# Substitutions in a nanobody against a Microbacterium HNH-motif protein

The surface this nanobody covers lies toward the C-terminal end of its target, an HNH endonuclease signature motif containing protein from Microbacterium. It consists mostly of loops, with a few strand residues, and presents aromatic rings and prolines alongside charged side chains.

Target sequence: MLSPRNRGDSSATRRASMSSAIPAKVRRAVAERSGGQCERCFSAGPLELHHRKFRSRGGKHTVENLVALCGWGNHTGCHGKAHTDGDGGWSVHSWDNPRHIPVRDDAGRLWWLLPNATRQEVTEPPF

Starting nanobody: QVQLQESGGGLVQAGGSLRLSCAASGRTWDIMGIGWFRQAPGKEREFVATVRLLGGTTVYADFVKGRFTLSRDNAKNMVYLQMNSLKPEDTAVYYCGASRSTEPSTEERHYDYWGQGTQVTVSS

Folding the sequences together gives this model.
Amino acid sequence: MLSPRNRGDSSATRRASMSSAIPAKVRRAVAERSGGQCERCFSAGPLELHHRKFRSRGGKHTVENLVALCGWGNHTGCHGKAHTDGDGGWSVHSWDNPRHIPVRDDAGRLWWLLPNATRQEVTEPPF
Amino acid sequence: QVQLQESGGGLVQAGGSLRLSCAASGRTWDIMGIGWFRQAPGKEREFVATVRLLGGTTVYADFVKGRFTLSRDNAKNMVYLQMNSLKPEDTAVYYCGASRSTEPSTEERHYDYWGQGTQVTVSS
């Protein structure tokens, strides 16, 4: 989540003002929403924050875009799955707004990730 | 995998009507919107109409407003395009596309899955 920022001589001060780190408020909000569990499989283990719209695709540090997932190093668990194919809304395209794409947990439920840092079950299936 | 199948195309006289159907199968739980596009020979695919499946919000292209109406049958995973007062310039292959996003879009690239199309031919 670090910004790959300029190498220019005059950019040192501006680089300090452009944070690539997820703000602490956002980290706490996602942790509270997840309740210490992976938001996909509900595993109660070490979790990593995952950007559904990747930062390389313009993804932002928002509670709608960030999810807490199990796994280690982007290669294992639900975090690894999200990087492999993104099935169920766990990764999205550069043109997508994560607020408008629900996530599907392993129990088959769909969830909106809302700007108030809550999740809301989709109780009316699309069809 | 999501599969879409269009049907209901055919030959009709100007002023006539057709109802196109878009049947969704496979992982339909991923589908949040269905859009209709059309493509005449030598032209780019052009937006016709879209519906947000949750809540039913519809958007129509200006050229078809008032003549075409979207509806759906959720029990059958079907979306319909009722096309009335057809004109020769409506002649095209009509495609349905499905989107994972609930945001209605008039842009072809925002649709993740596509059917094979159904031909509509309107004679004068």

Numbering runs sequentially along each chain, without an antibody scheme, and residues belong to the binder unless identified as the target's. All structures and binding effects here are computed, and would need experiments to confirm them. Each variant is built on and compared with the parent sequence, the best design up to that point.

## Variant 1: I31L, L53D and H110Y

I31 in CDR1 rests against target F127, L53 in CDR2 against target P126 and F127, and H110 in CDR3 against target W95. The variant is predicted to bind worse.

L31 keeps its contact and Y110 adds a hydrogen bond to the backbone of target W95, but D53 only grazes target P126, and framework N74 loses target F127. A carboxylate beside nonpolar rings is a plausible cause, though it is not tested alone.

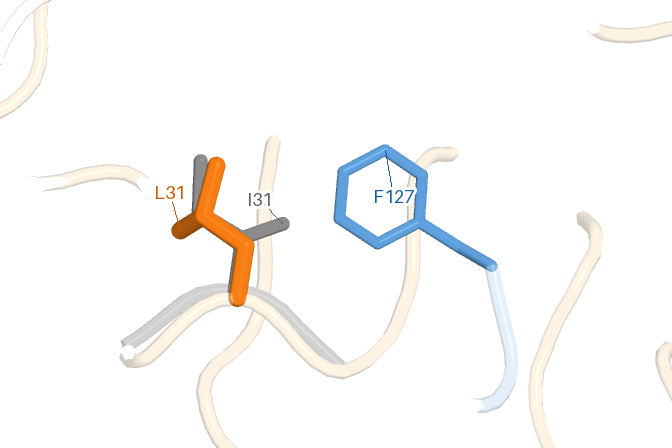
I31L beside target F127, with the old side chain gray, the new one orange and the target blue. In every panel, a dashed line is a polar contact in that particular model; the discussion ignores those that don't recur across predictions.

## Variant 2: D30E, L53K and L54I

D30 in CDR1 lies near the like-charged target D87, while L53 and L54 in CDR2 together cover target W112, P126 and F127. With these substitutions, binding is expected to be severely compromised.

No reliable bound arrangement emerges. Lysine may suit the nonpolar patch poorly, but any of the three could be responsible.

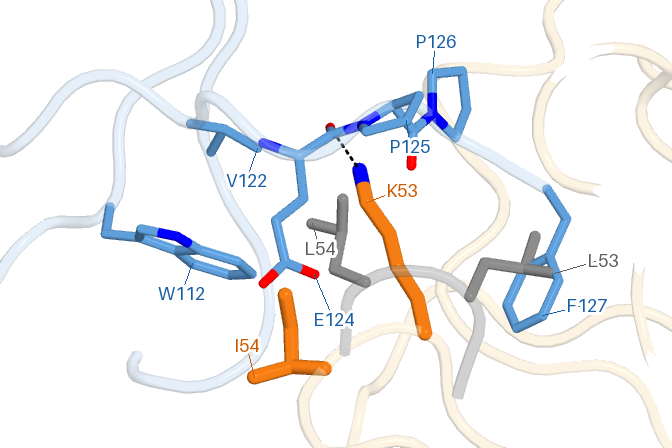
L53K and L54I near target W112, P126 and F127.

## Variant 3: W29F, D30E and R100Y

W29 in CDR1 contacts target L110, D30 neighbors target D87, and R100 in CDR3 brushes target loop residues including G86 and S91. In predicted binding, this is a large step backward.

The complex is too uncertain for contacts to explain the loss. D30E is shared with the previous variant, which makes it a suspect without isolating it.

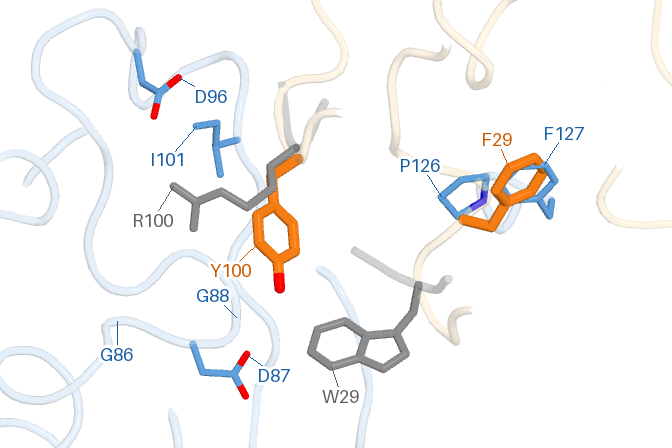
R100Y and W29F laid onto the parent's pose, with target G86, D87, I101 and P126.

## Variant 4: M32L

M32 in CDR1 nestles among target P102, W112 and P126. Introduce leucine and the result is a steep decline in computed binding.

The binder can no longer be placed with confidence. Both residues are hydrophobic, so shape probably matters: slender, flexible methionine may fit where branched leucine cannot.

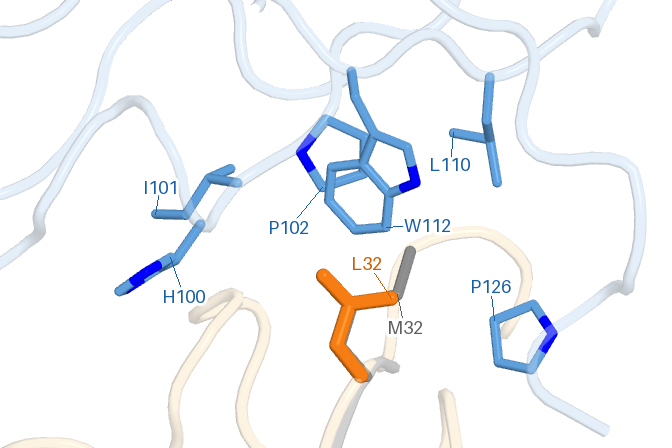
M32L laid onto the parent's pose, among target P102, W112 and P126.

## Variant 5: W29S, T57D and P104L

W29 leans on target L110, whereas T57 in CDR2 and P104 in CDR3 have no lasting target contact. Predicted affinity increases, and all three substitutions enter the parent sequence.

S29 hydrogen-bonds to target R104, while D57 and L104 still lack steady partners. That makes position 29 the likeliest contributor, although this variant cannot separate the three.

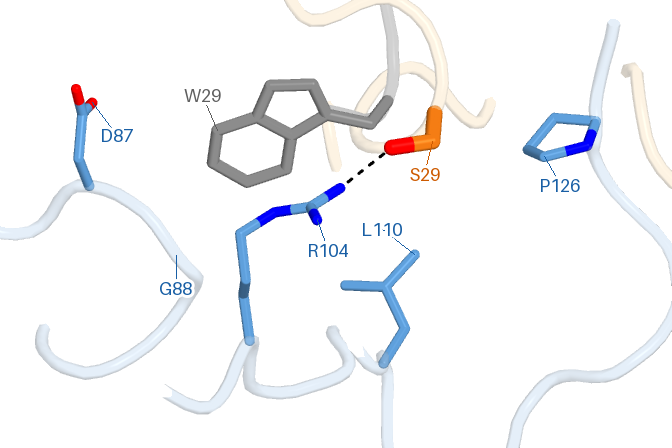
W29S near target R104, L110 and P126.

## Variant 6: S101L

S101 in CDR3 sits against target I101. The leucine variant is predicted to bind far worse.

It yields no dependable pose. The larger side chain may crowd the target loop and disturb the adjacent backbone hydrogen bond between binder T102 and target H100.

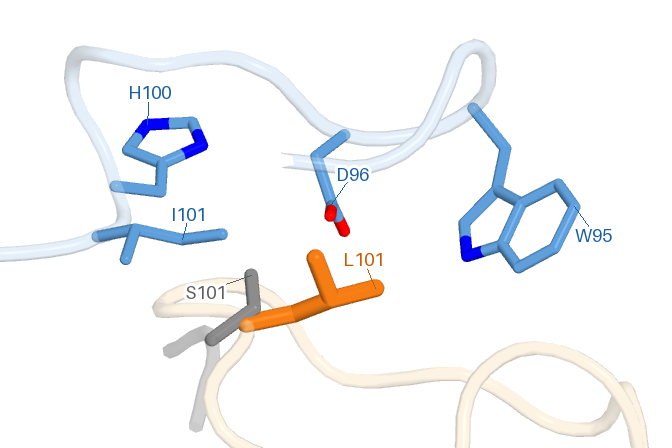
S101L laid onto the parent's pose, beside target W95, H100 and I101.

## Variant 7: R100N

In the current parent sequence, R100 hydrogen-bonds to the backbone of target G86 and S91. With asparagine here, modelled binding is essentially untouched, and arginine stays.

N100 settles against target I101 instead, and binder I34 loses target F127. The new packing may offset the lost interactions.

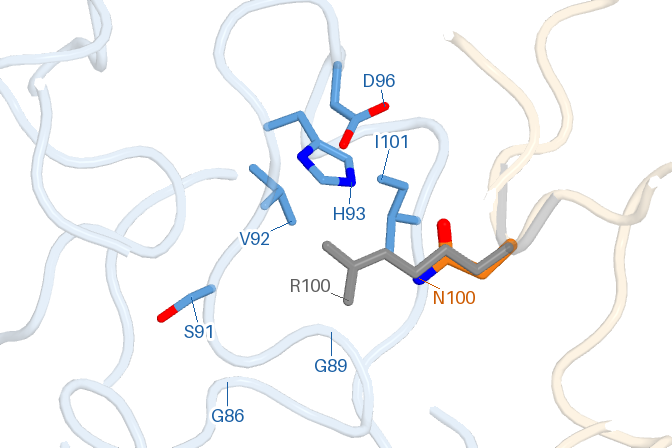
R100N among target G86, S91 and I101.

## Variant 8: R27E

R27 in CDR1 forms a salt bridge with target D87 and lies along target R104 despite their shared charge. In predicted binding, glutamate is a step backward.

E27 puts a negative charge near target D87, probably turning attraction into repulsion. S29 also loses its hydrogen bond to target R104, although D30 gains contact with target L110.

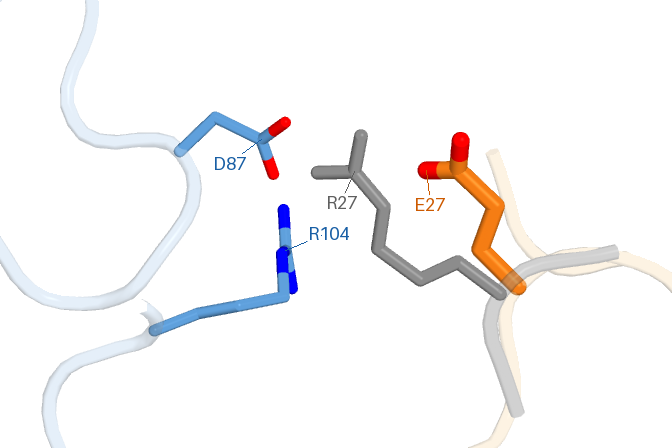
R27E beside target D87 and R104.

## Variant 9: L54V

L54 touches target W112, E124 and P126. Introduce valine and there is no real shift in computed binding, so the parent sequence stands.

V54 keeps target E124 and P126 but no longer reaches W112, suggesting that this particular contact is dispensable.

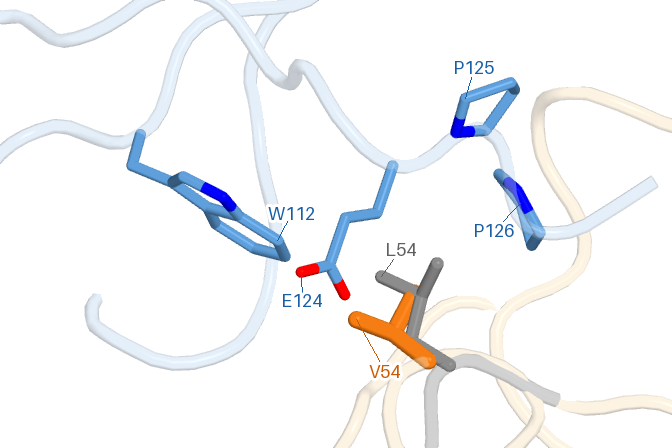
L54V near target W112, E124 and P126.

## Variant 10: R27Y, S29I and L53F

R27 pairs with target D87, both R27 and S29 contact target R104, and L53 covers target P126 and F127. Predicted affinity decreases relative to the parent sequence.

Y27 still lies against target R104, I29 meets target L110 and P126, and F53 keeps leucine's partners, while L54 loses target P126. The added nonpolar contact apparently does not repay the lost salt bridge and hydrogen bond, though individual costs are unknown.

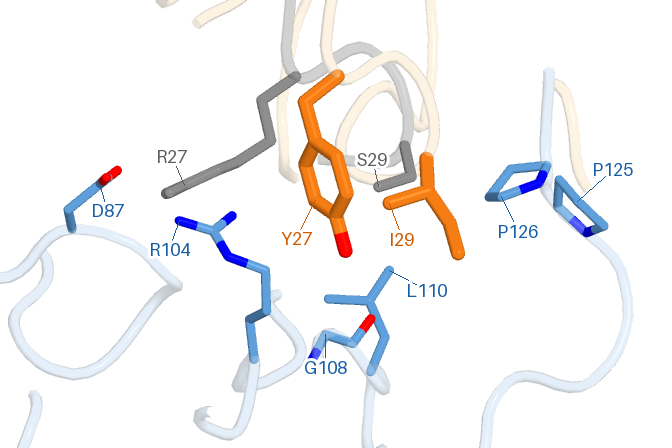
S29I and R27Y near target D87, R104, L110 and P126.

## Variant 11: R27G

Glycine removes the side chain through which R27 meets target D87 and R104. This variant is predicted to bind worse.

G27 has no stable contact, T28 loses target F127, and S29 loses its bond to target R104. Arginine may therefore help position its CDR1 neighbors as well as make its own contacts.

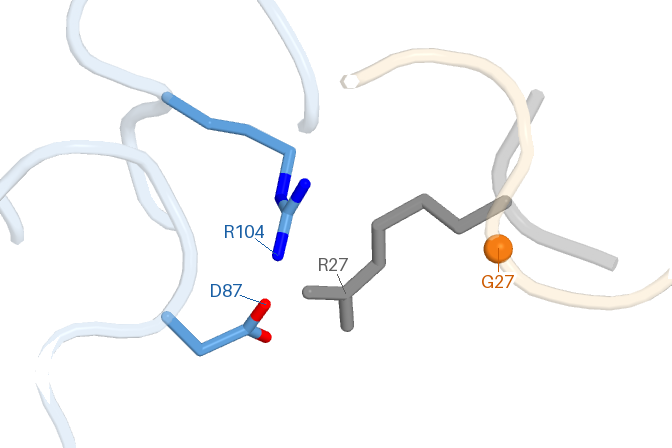
R27G beside target D87 and R104.

## Variant 12: T28I, E103L and R109K

T28 in CDR1 touches target F127, while E103 and R109 in CDR3 rest on target H100 and W95, respectively. Making these substitutions is expected to compromise binding.

I28 holds its contact, but L103 and K109 only skim their partners, and S29 loses its bond to target R104. Several small losses may add up.

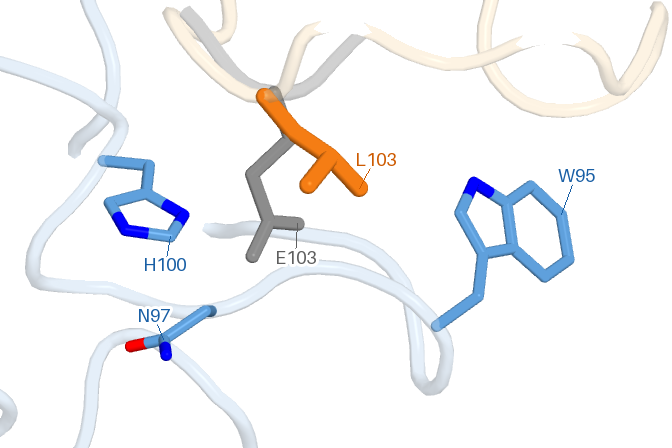
E103L near target W95, N97 and H100.

## Variant 13: R100Q

Glutamine replaces the arginine that bonds to the backbone of target G86 and S91. In modelled binding, it falls behind the parent sequence.

Q100 makes only glancing contacts. It has neither arginine's hydrogen bonds nor asparagine's packing against target I101, which may explain why the two amides fare differently.

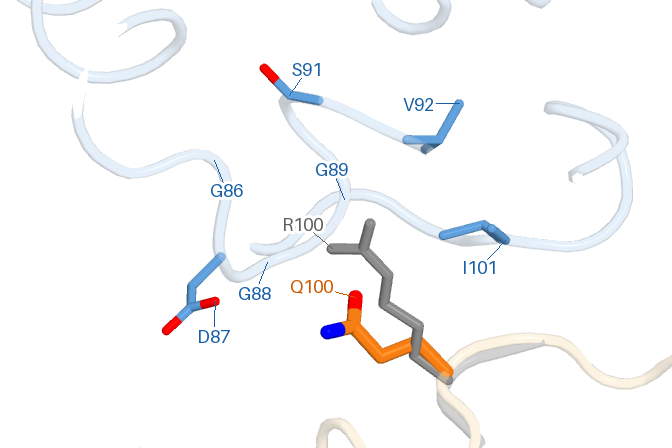
R100Q among target G86, D87, S91 and I101.

## Variant 14: R109Q

R109 lies against target W95. Introduce glutamine and predicted binding stays about level, leaving the parent sequence unchanged.

Q109 hardly reaches the ring, so close contact from this position appears to contribute little.

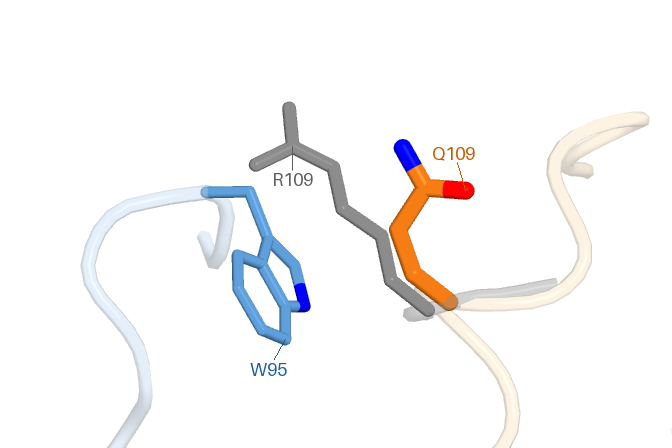
R109Q beside target W95.

## Variant 15: D30G

In the current parent sequence, D30 forms a salt bridge with target R104. With glycine, predicted affinity increases greatly, and the substitution is carried forward.

G30 only grazes target R104 and L110. Elsewhere, N74 gains target P126 and R100 gains packing against target G86 and D87, while L54 loses target E124. Glycine's backbone freedom, or the removal of an acid that started near target D87, may let the binder seat itself better.

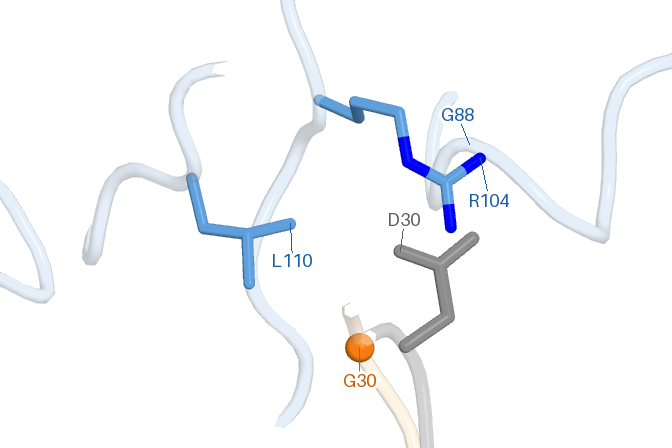
D30G near target G88, R104 and L110.

## Variant 16: H110V

H110 rests on target W95. The valine variant is predicted to bind about the same, and histidine is retained.

V110 has only faint contact with the ring. As at position 109, this contact seems individually expendable.

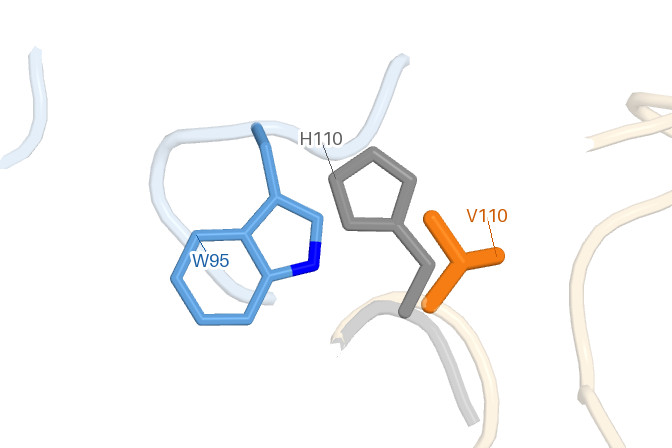
H110V beside target W95.

## Variant 17: M32L

M32 still sits among target P102, W112 and P126, now in a parent sequence with S29 and G30. Swapping in leucine is again expected to compromise binding severely.

L32 keeps the same partners, but the packing of N74 against target P126 and of R100 against target G86 and D87 disappears, although R100 gains a bond to the backbone of target S91. Leucine's branching may shift how the whole binder sits.

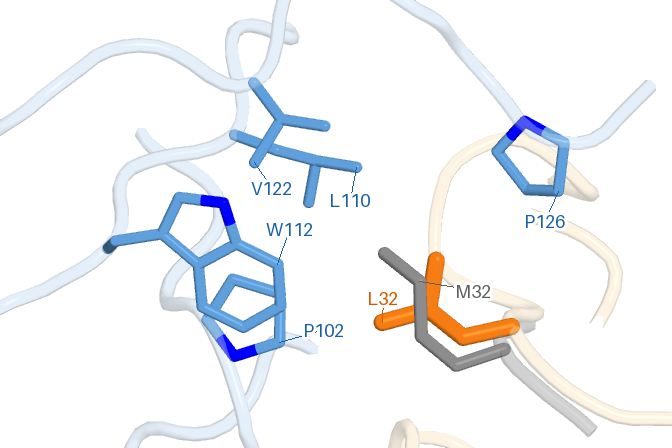
M32L among target P102, L110, W112 and P126.

## Variant 18: S29W

S29 bonds through its backbone to target R104, and this substitution restores the starting tryptophan. In predicted binding, it is a large step backward.

W29 keeps that bond and touches target L110, E124, P125 and P126. However, R27, N74 and R100 lose packing against target R104, P126 and G86, respectively. The bulky ring seems to gain contacts at the expense of the wider interface, which supports a role for W29S in variant 5.

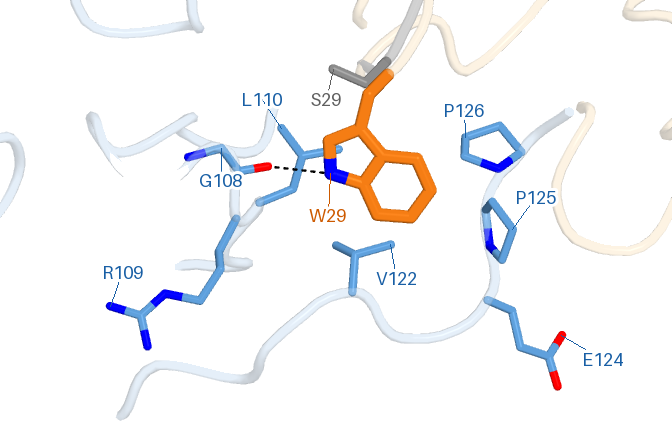
S29W near target L110, E124, P125 and P126.

## The resulting design and the target's preferences

The best design carries W29S, D30G, T57D and P104L. It is predicted to bind far better than the starting nanobody, with a confidently modelled interface.

Final sequence: QVQLQESGGGLVQAGGSLRLSCAASGRTSGIMGIGWFRQAPGKEREFVATVRLLGGDTVYADFVKGRFTLSRDNAKNMVYLQMNSLKPEDTAVYYCGASRSTELSTEERHYDYWGQGTQVTVSS

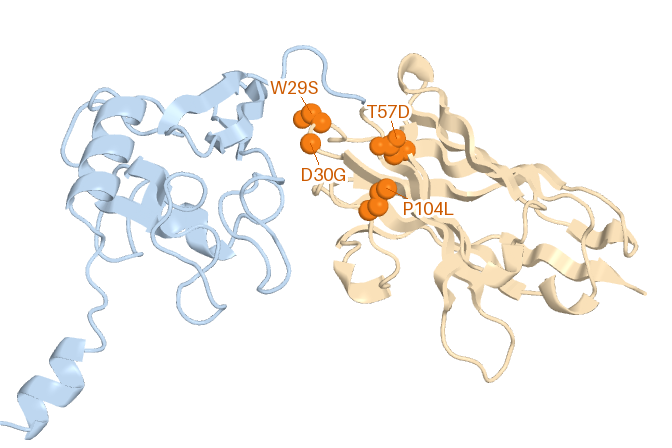
The final complex, with the target pale blue, the binder pale orange and side chains that differ from the start as orange spheres.

In this model, binder A24, T28, I31, I34, L53 and N77 surround target F127, while M32, L53, L54 and N74 cover target P126. CDR3 supplies hydrogen bonds from R100, T102, D112 and Y113 to target G86, H100, H93 and D87, respectively. Many of these positions remain untested individually.

The predictions favor methionine at 32, small residues at 29 and 101, and glycine at 30. They favor arginine at 27 over glutamate or glycine, although those comparisons precede D30G and the final model lacks its salt bridge to target D87. Position 100 accepts arginine or asparagine, and L54V, R109Q and H110V are each tolerated. D57 and L104 have no separately established benefit.

The predictions disfavor leucine at 32 or 101, tryptophan at 29, aspartate at 30 and glutamine at 100. Charge at 53 also looks unfavorable, though only from combined substitutions. Overall, they favor nonpolar cover for the target's terminal proline and phenylalanine, with small side chains at 29 and 30 even at the cost of some local contacts.